The target was a phage tail assembly chaperone-like domain-containing protein.

Target sequence: MAKLRVLTKEERIRRAWAALRAERNRRLADADWIVVRAYERGEPVPEEWANYRQALRDLPGILTDEQVLAGDVPWPVRPDETTKEKIGGGAP

Starting nanobody, numbered sequentially along the chain: QVQLQESGGGLVQAGGSLRLSCAASGITFDIHVMAWYRQTPGKQRERIAIIWKGGNIYYVDSVKGRFTISRDDAKNTMYLQMNSLIPEDTAVYYCNLNTKLGGRGAEFWGRGTQVTVSS

Predicted starting complex, target first:
């Protein structure tokens, strides 16, 4: 069994970013159904869902290393969770 | 050139209200994310509210229910309505925006506007 070692700050940052992107990708995948449904119906993706998915794609570009390390991530709210009920709350 | 202009700051009594504006000029791309930050002396700048294109919104707990962020994409302007102000809201408030330039995000900051809440 490999001996555990203390990660450098740089390694912790890289792991935190990888975890953030994995979670973002998982949330995008959880929203893939709306894209498939729109395609099967010959319709555009509903605007609120397109905006949600774009917010997820943009999310890494608005974060600092410190925010990602701390888990201080302002996750966009899904369209099927009304904004009025979720005002001020972005955590999953 | 992209320029951000904050306005609406000032001195207000506790319990009062202010409305901040941030007008962006020189924008030739869609603005993906706009945000308000604030900074008090001796502390790191804190992101307090975010609004994405399409109206998805996030607030930190300390301002939730008291502050309202909005945007007018036709004017490239963001607003922060600040109600029920308390002395802890005293800070320099900064406008921030992120946009895509050639498929990568670019970040821009305003100069800041002082908000002072007296008891």
């Amino acid at each position: 069994m490999a001996k555990l070692r203390v990660l450098t700050k740089e390694e912790r940052i890289r792991r935190a970013w990888a975890a953030l992107r994995a979670e973002r990708n998982r949330r995008l995948a959880d929203a893939d159904w709306i894209v498939v449904r729109a395609y099967e119906r010959g319709e555009p993706v509903p605007e609120e869902w397109a905006n949600y998915r774009q917010a997820l794609r943009d999310l890494p570009g608005i974060l600092t290393d410190e925010q990602v390390l701390a888990g201080d991530v302002p996750w966009p709210v899904r369209p099927d969770e009304t904004t009025k009920e979720k005002i001020g709350g972005g955590a999953p | 050139q992209v320029q951000l202009q904050e306005s609406g700051g000032g001195l207000v009594q506790a319990g009062g209200s202010l409305r901040l504006s941030c007008a962006a000029s020189g924008i030739t791309f869609d603005i993906h994310v706009m945000a308000w930050y604030r900074q008090t002396p001796g502390k790191q700048r804190e992101r307090i509210a975010i609004i994405w294109k399409g109206g998805n919104i996030y607030y930190v707990d300390s301002v939730k229910g008291r502050f309202t962020i909005s945007r007018d994409d036709a004017k490239n302007t963001m607003y922060l309505q600040m109600n029920s102000l308390i002395p802890e809201d005293t800070a320099v408030y900064y406008c921030n925006l992120n946009t895509k330039l050639g498929g990568r995000g670019a970040e821009f900051w305003g100069r800041g506007t002082q908000v002072t809440v007296s008891s």

All structures and outcomes described here were predicted computationally, and none was tested by experiment.

## Trial 1: Asn56→Phe

The starting nanobody, which served as the reference, could not be placed reliably on the target, so its residues had no assignable contacts. Replacing its CDR2 amide Asn56 with an aromatic phenylalanine gave a design that ranked lower. The placement remained uncertain, and the mutation was discarded.

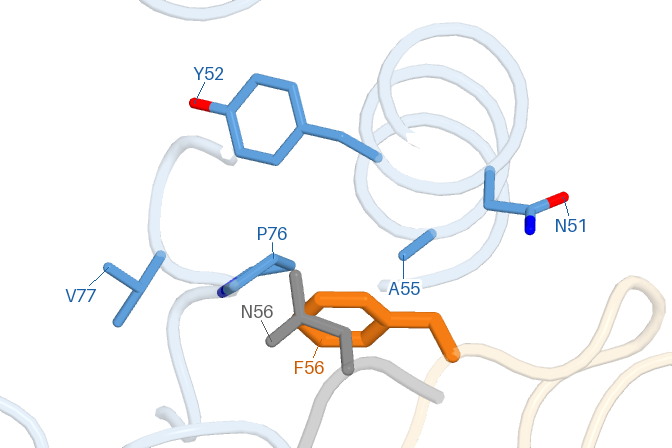
Asn56→Phe, with the old side chain in gray, the new one in orange, and target residues including Tyr52, Pro76 and Val77 in blue. The close-ups each come from a single predicted structure, whose polar contacts are dashed; the description keeps to bonds found in a majority of the models.

## Trial 2: Lys100→Gln

Lys100→Gln removed a positive charge with no known partner from CDR3. By the model, the variant was less likely to bind than the reference. No dependable pose emerged to explain why.

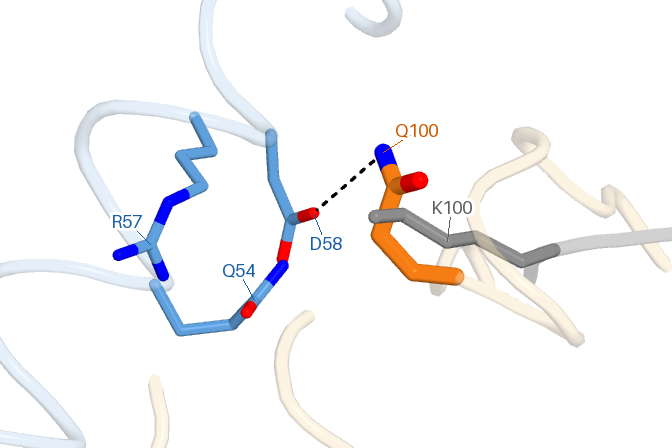
Lys100→Gln beside target Gln54, Arg57 and Asp58.

## Trial 3: Trp52→Lys

In CDR2, Trp52, whose contacts were likewise undefined, exchanged its indole ring for a flexible, charged lysine. The design ranked lower. Its position on the target stayed unresolved, as did the cause.

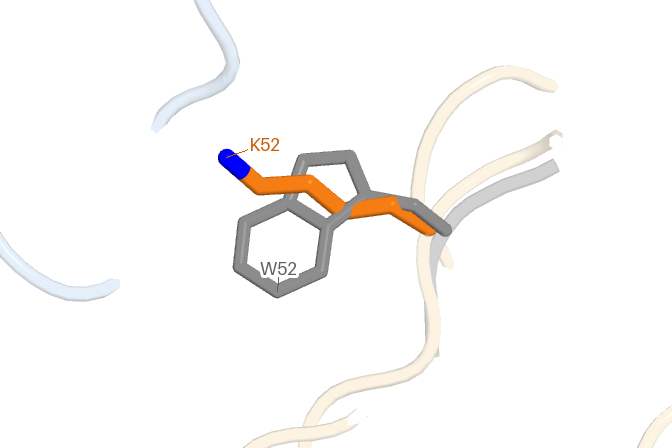
Trp52→Lys, with the old binder superimposed on the new pose and no target residue near enough to draw.

## Trial 4: Tyr59→Asp

Tyr59→Asp put a short acid in place of a CDR2 aromatic with no established contacts. The ranking was essentially unchanged, and the reference was kept. Asp59 made no consistent contact with the target, which may explain the tolerance.

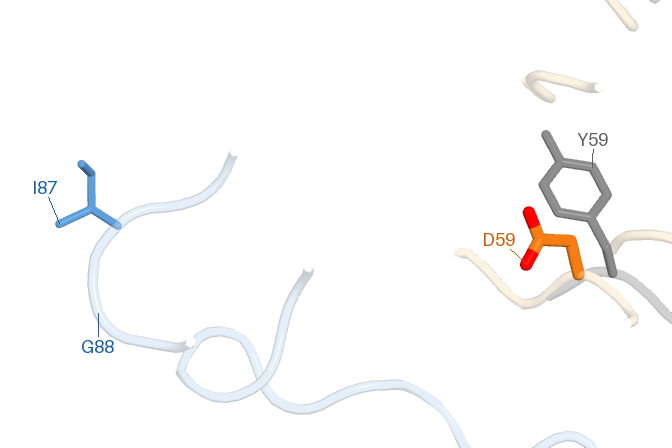
Tyr59→Asp with target Ile87 and Gly88.

## Trial 5: Asn56→Tyr

Binder Asn56, still without a defined partner, was changed to tyrosine. The variant ranked below the reference and could not be positioned reliably. Together with the phenylalanine result, this suggested that large rings suited the position poorly.

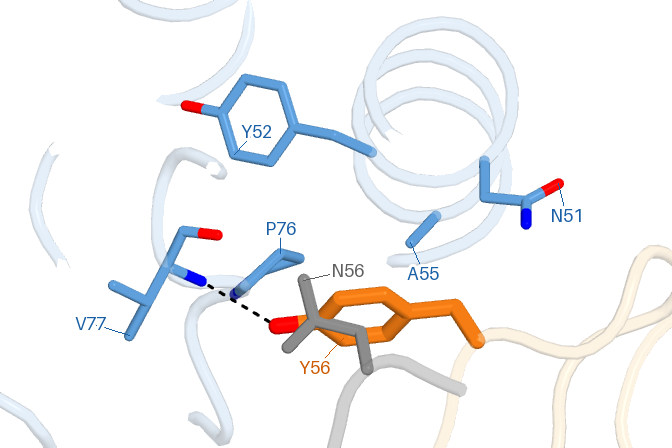
Asn56→Tyr near target Asn51, Tyr52, Pro76 and Val77.

## Trial 6: Leu101→Arg

Leu101→Arg replaced a hydrophobic CDR3 residue of unknown contacts with a long, positively charged one. The model judged this design more likely to bind, and it became the reference. Arg101 lay against target Gln54 and formed a salt bridge with target Asp58, a charge pairing that probably helped to settle the nanobody in one orientation.

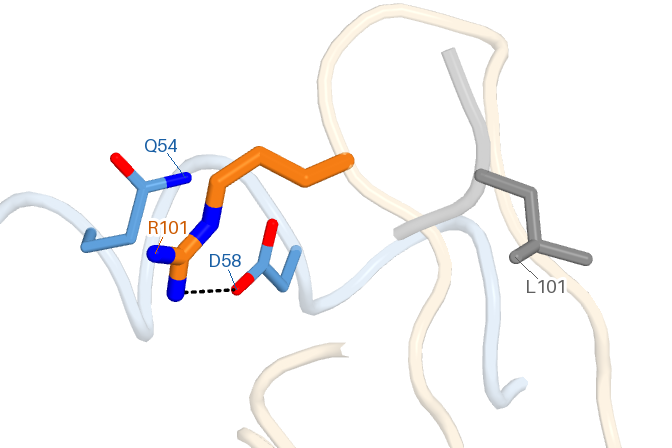
Leu101→Arg with target Gln54 and Asp58, the old binder superimposed on the new pose.

## Trial 7: Tyr58→Ser

Tyr58 in CDR2, which rested on target Pro74, was reduced to serine. The modelled interface improved greatly, and the mutation joined Arg101 in the reference. Ser58 formed a hydrogen bond to the backbone of target Trp75. A hydroxyl on a shorter side chain may have allowed a closer approach to this target loop.

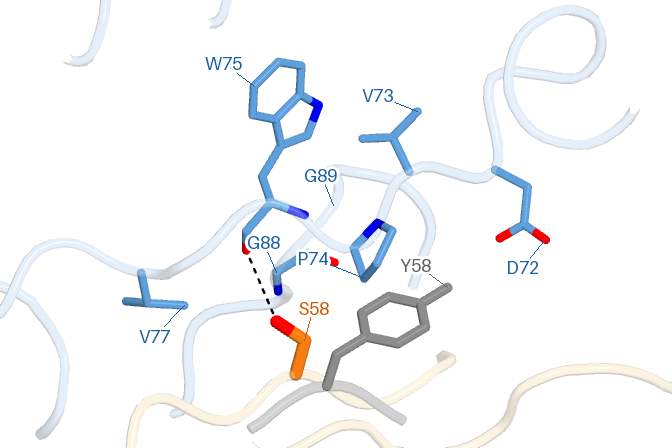
Tyr58→Ser alongside target residues including Pro74, Trp75 and Val77.

## Trial 8: Ser58→Asp

Binder Ser58, hydrogen-bonded to the backbone of target Trp75, was next changed to aspartate. The design ranked lower, so serine stayed. Asp58 touched target Pro74, as tyrosine had, without making the bond. A carboxylate cannot donate a hydrogen bond and is costly to bury, either of which could have contributed.

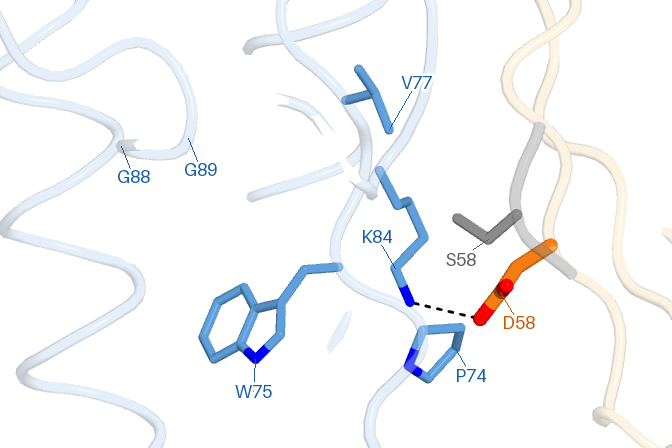
Ser58→Asp with target Pro74, Trp75, Val77 and Lys84 among the residues drawn.

## Trial 9: Trp52→Lys

Trp52→Lys was repeated in the current reference, where the indole contacted target Ala55, Asp58, Leu59, Ile62 and Pro76. By the model, the variant was far less likely to bind. It no longer adopted a reliable pose, presumably because a slender, charged side chain could not cover this largely hydrophobic patch.

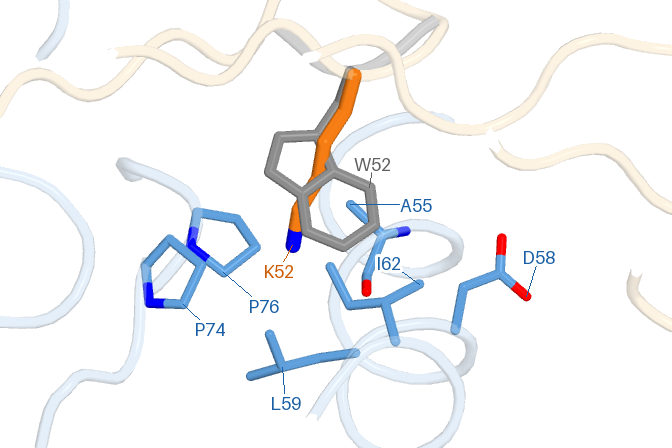
Trp52→Lys, with the variant superimposed on the earlier pose near target Ala55, Leu59, Ile62 and Pro76.

## Trial 10: Asn56→Leu

Binder Asn56 now lay against target Pro76 and Val77 and hydrogen-bonded to the Val77 backbone. When it was replaced by leucine, similar in size but nonpolar, the modelled interface deteriorated. Leu56 contacted target Tyr52 instead, which apparently did not compensate for the amide's fit against the loop.

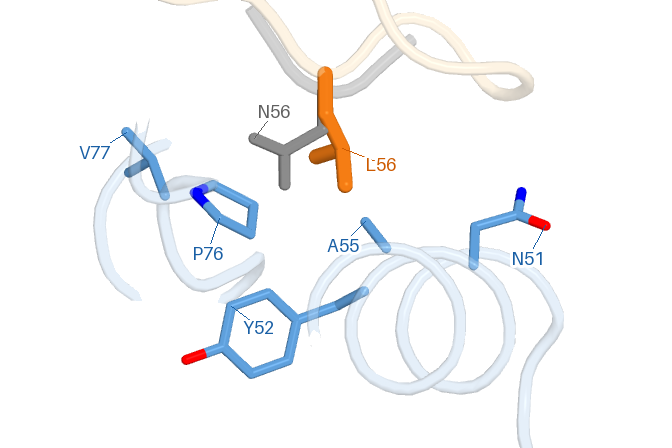
Asn56→Leu near target Tyr52, Pro76 and Val77.

## Trial 11: Gly54→Ser

Gly54→Ser added a side chain to a CDR2 residue that only grazed target Asn51. The variant ranked lower. Ser54 hydrogen-bonded with Asn51 and contacted target Gln54, but the pose shifted. Binder Asn56 lost its packing against target Val77, and Arg101 lost both Gln54 and its salt bridge to target Asp58. These losses probably outweighed the local gain.

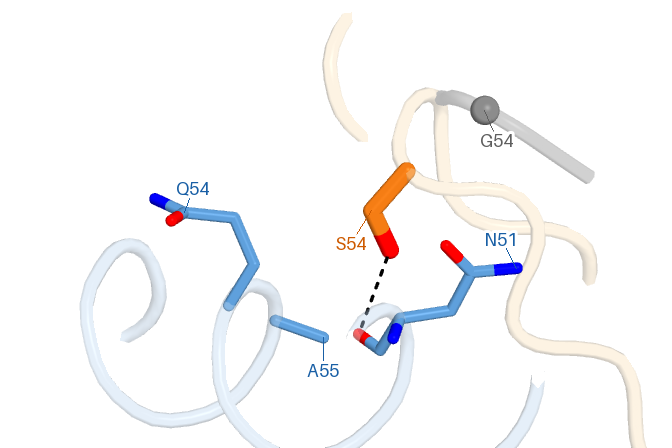
Gly54→Ser with target Asn51, Gln54 and Ala55, the old binder superimposed on the new pose.

## Trial 12: Asn56→Ser

Asn56→Ser shortened the binder residue that touched target Pro76 and Val77 and bonded to the latter's backbone. The modelled interface deteriorated sharply. Ser56 retained the hydrogen bond and the Pro76 contact but no longer packed against Val77, while binder Ser58 lost its bond to target Trp75. Hydrogen bonding at position 56 thus seemed insufficient without asparagine's reach and shape.

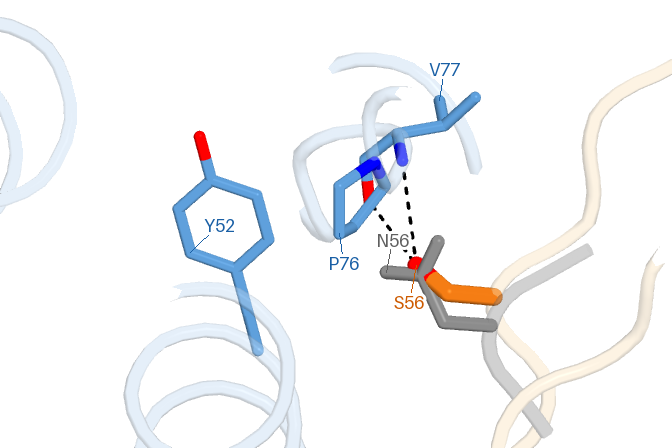
Asn56→Ser beside target Tyr52, Pro76 and Val77.

## Trial 13: Arg101→Ser

Binder Arg101, which contacted target Gln54 and paired with target Asp58, was changed to serine. The design ranked lower, and arginine was retained. Ser101 scarcely reached either partner. Binder His32 gained packing and a hydrogen bond with Asp58, while binder Val33 lost target Ile62. The missing salt bridge was a plausible cause of the decline.

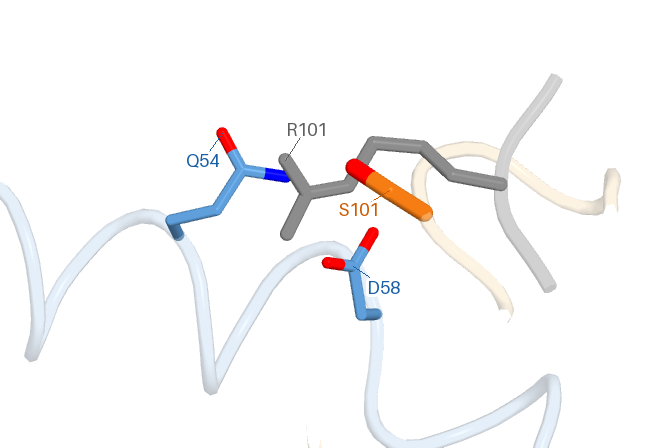
Arg101→Ser with target Gln54 and Asp58.

## Trial 14: Asn56→Asp

Asn56→Asp kept the shape of the binder side chain adjoining target Pro76 and Val77 but turned its amide into an acid. The model found this variant far less likely to bind, and could no longer place it with confidence. Losing a hydrogen-bond donor while bringing a charge against nonpolar residues was the likely reason.

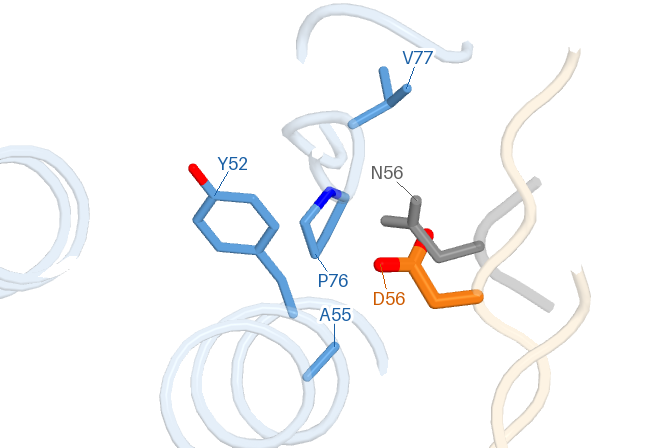
Asn56→Asp near target Tyr52, Ala55, Pro76 and Val77.

## Trial 15: Asn98→Trp

Asn98 in CDR3, which touched target Ile62, was enlarged to tryptophan. The design ranked about level with the reference and was not adopted. Trp98 reached target Ile62, Leu63, Gln67, Asp72 and Pro74, and a shifted pose gave binder His32 and Val33 new contacts. However, binder Arg47 lost its hydrogen bond to the Asp72 backbone and its Pro74 contact, and Ser58 lost its bond to target Trp75. Gains and losses appeared to cancel.

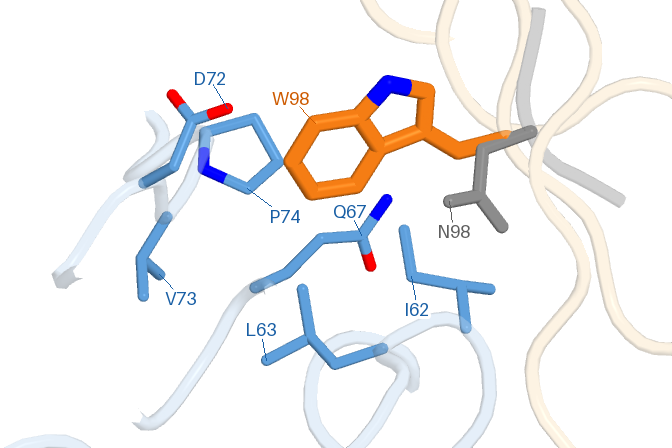
Asn98→Trp with target residues including Ile62, Gln67 and Pro74, the old binder superimposed on the new pose.

## Trial 16: Trp52→Asn

Trp52→Asn substituted a small, neutral amide for the binder ring covering target Ala55, Asp58, Leu59, Ile62 and Pro76. The variant ranked far lower and had no well-defined pose. Since neutral and charged replacements both fared badly, loss of the broad hydrophobic surface was probably the shared cause.

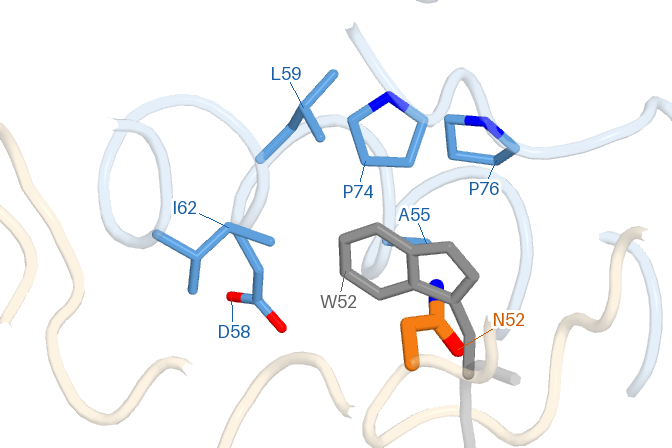
Trp52→Asn amid target residues including Ala55, Leu59, Ile62 and Pro76.

## Trial 17: Phe29→Ser

Phe29 in CDR1, which made no persistent contact with the target, was replaced by serine. The modelled interface improved markedly, and this design became the reference. Ser29 had no regular partner either, but the pose moved. Binder His32 came against target Asp58 and Ile62, and Val33 passed from Ile62 to target Pro74. Binder Arg47 and Ser58 lost their bonds to the backbones of target Asp72 and Trp75, respectively. The mutation may have acted indirectly through the conformation of CDR1, although the contacts did not explain so large a gain.

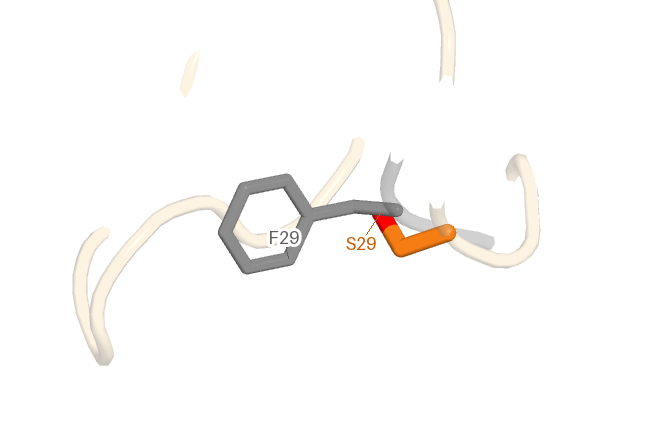
Phe29→Ser, with the old binder superimposed on the new pose and no target residue within drawing range.

## The resulting design and its interface

The best design combined Phe29→Ser, Tyr58→Ser and Leu101→Arg. It ranked far higher than the starting nanobody, and its interface was predicted with confidence.

Final sequence: QVQLQESGGGLVQAGGSLRLSCAASGITSDIHVMAWYRQTPGKQRERIAIIWKGGNISYVDSVKGRFTISRDDAKNTMYLQMNSLIPEDTAVYYCNLNTKRGGRGAEFWGRGTQVTVSS

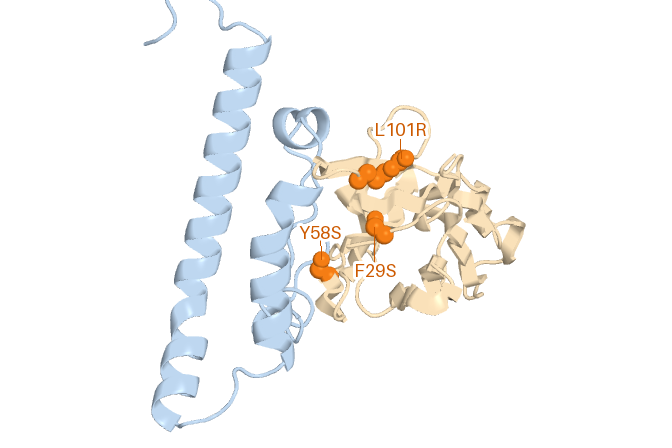
The final complex, with the target in pale blue, the binder in pale orange and the mutated side chains as orange spheres.

The predictions favored a large aromatic anchor at binder position 52, where tryptophan covered target Ala55, Leu59, Ile62 and Pro76 and hydrogen-bonded to the Pro74 backbone. Around it, they favored glycine at 54, bonded through its backbone to target Asn51; asparagine at 56, bonded to the backbone of target Val77; and a small, neutral serine at 58, which finally rested against Val77. Serine was preferred to phenylalanine at 29, away from the target. Arginine was preferred to leucine or serine at 101, although its salt bridge was not among the final contacts.

Other contacts completed the modelled interface, with less evidence of their individual worth. Binder His32 lay against target Asp58 and Ile62, and the nonpolar Val33 and Ile50 against target Pro74. Framework residues Tyr37 and Arg47 met target Asp72 with a hydrogen bond and a salt bridge, respectively. In CDR3, Lys100 and Gly105 engaged target Gly61, while Asn98 and Glu107 hydrogen-bonded to target Gln67, although Glu107 also sat near the like charge of Asp72.

The predictions argued against lysine or asparagine at binder position 52, acids at 56 and 58, and aromatic, aliphatic or shorter substitutes for Asn56. They also gave no advantage to larger side chains at 54 or 98 that gained contacts at the expense of existing ones.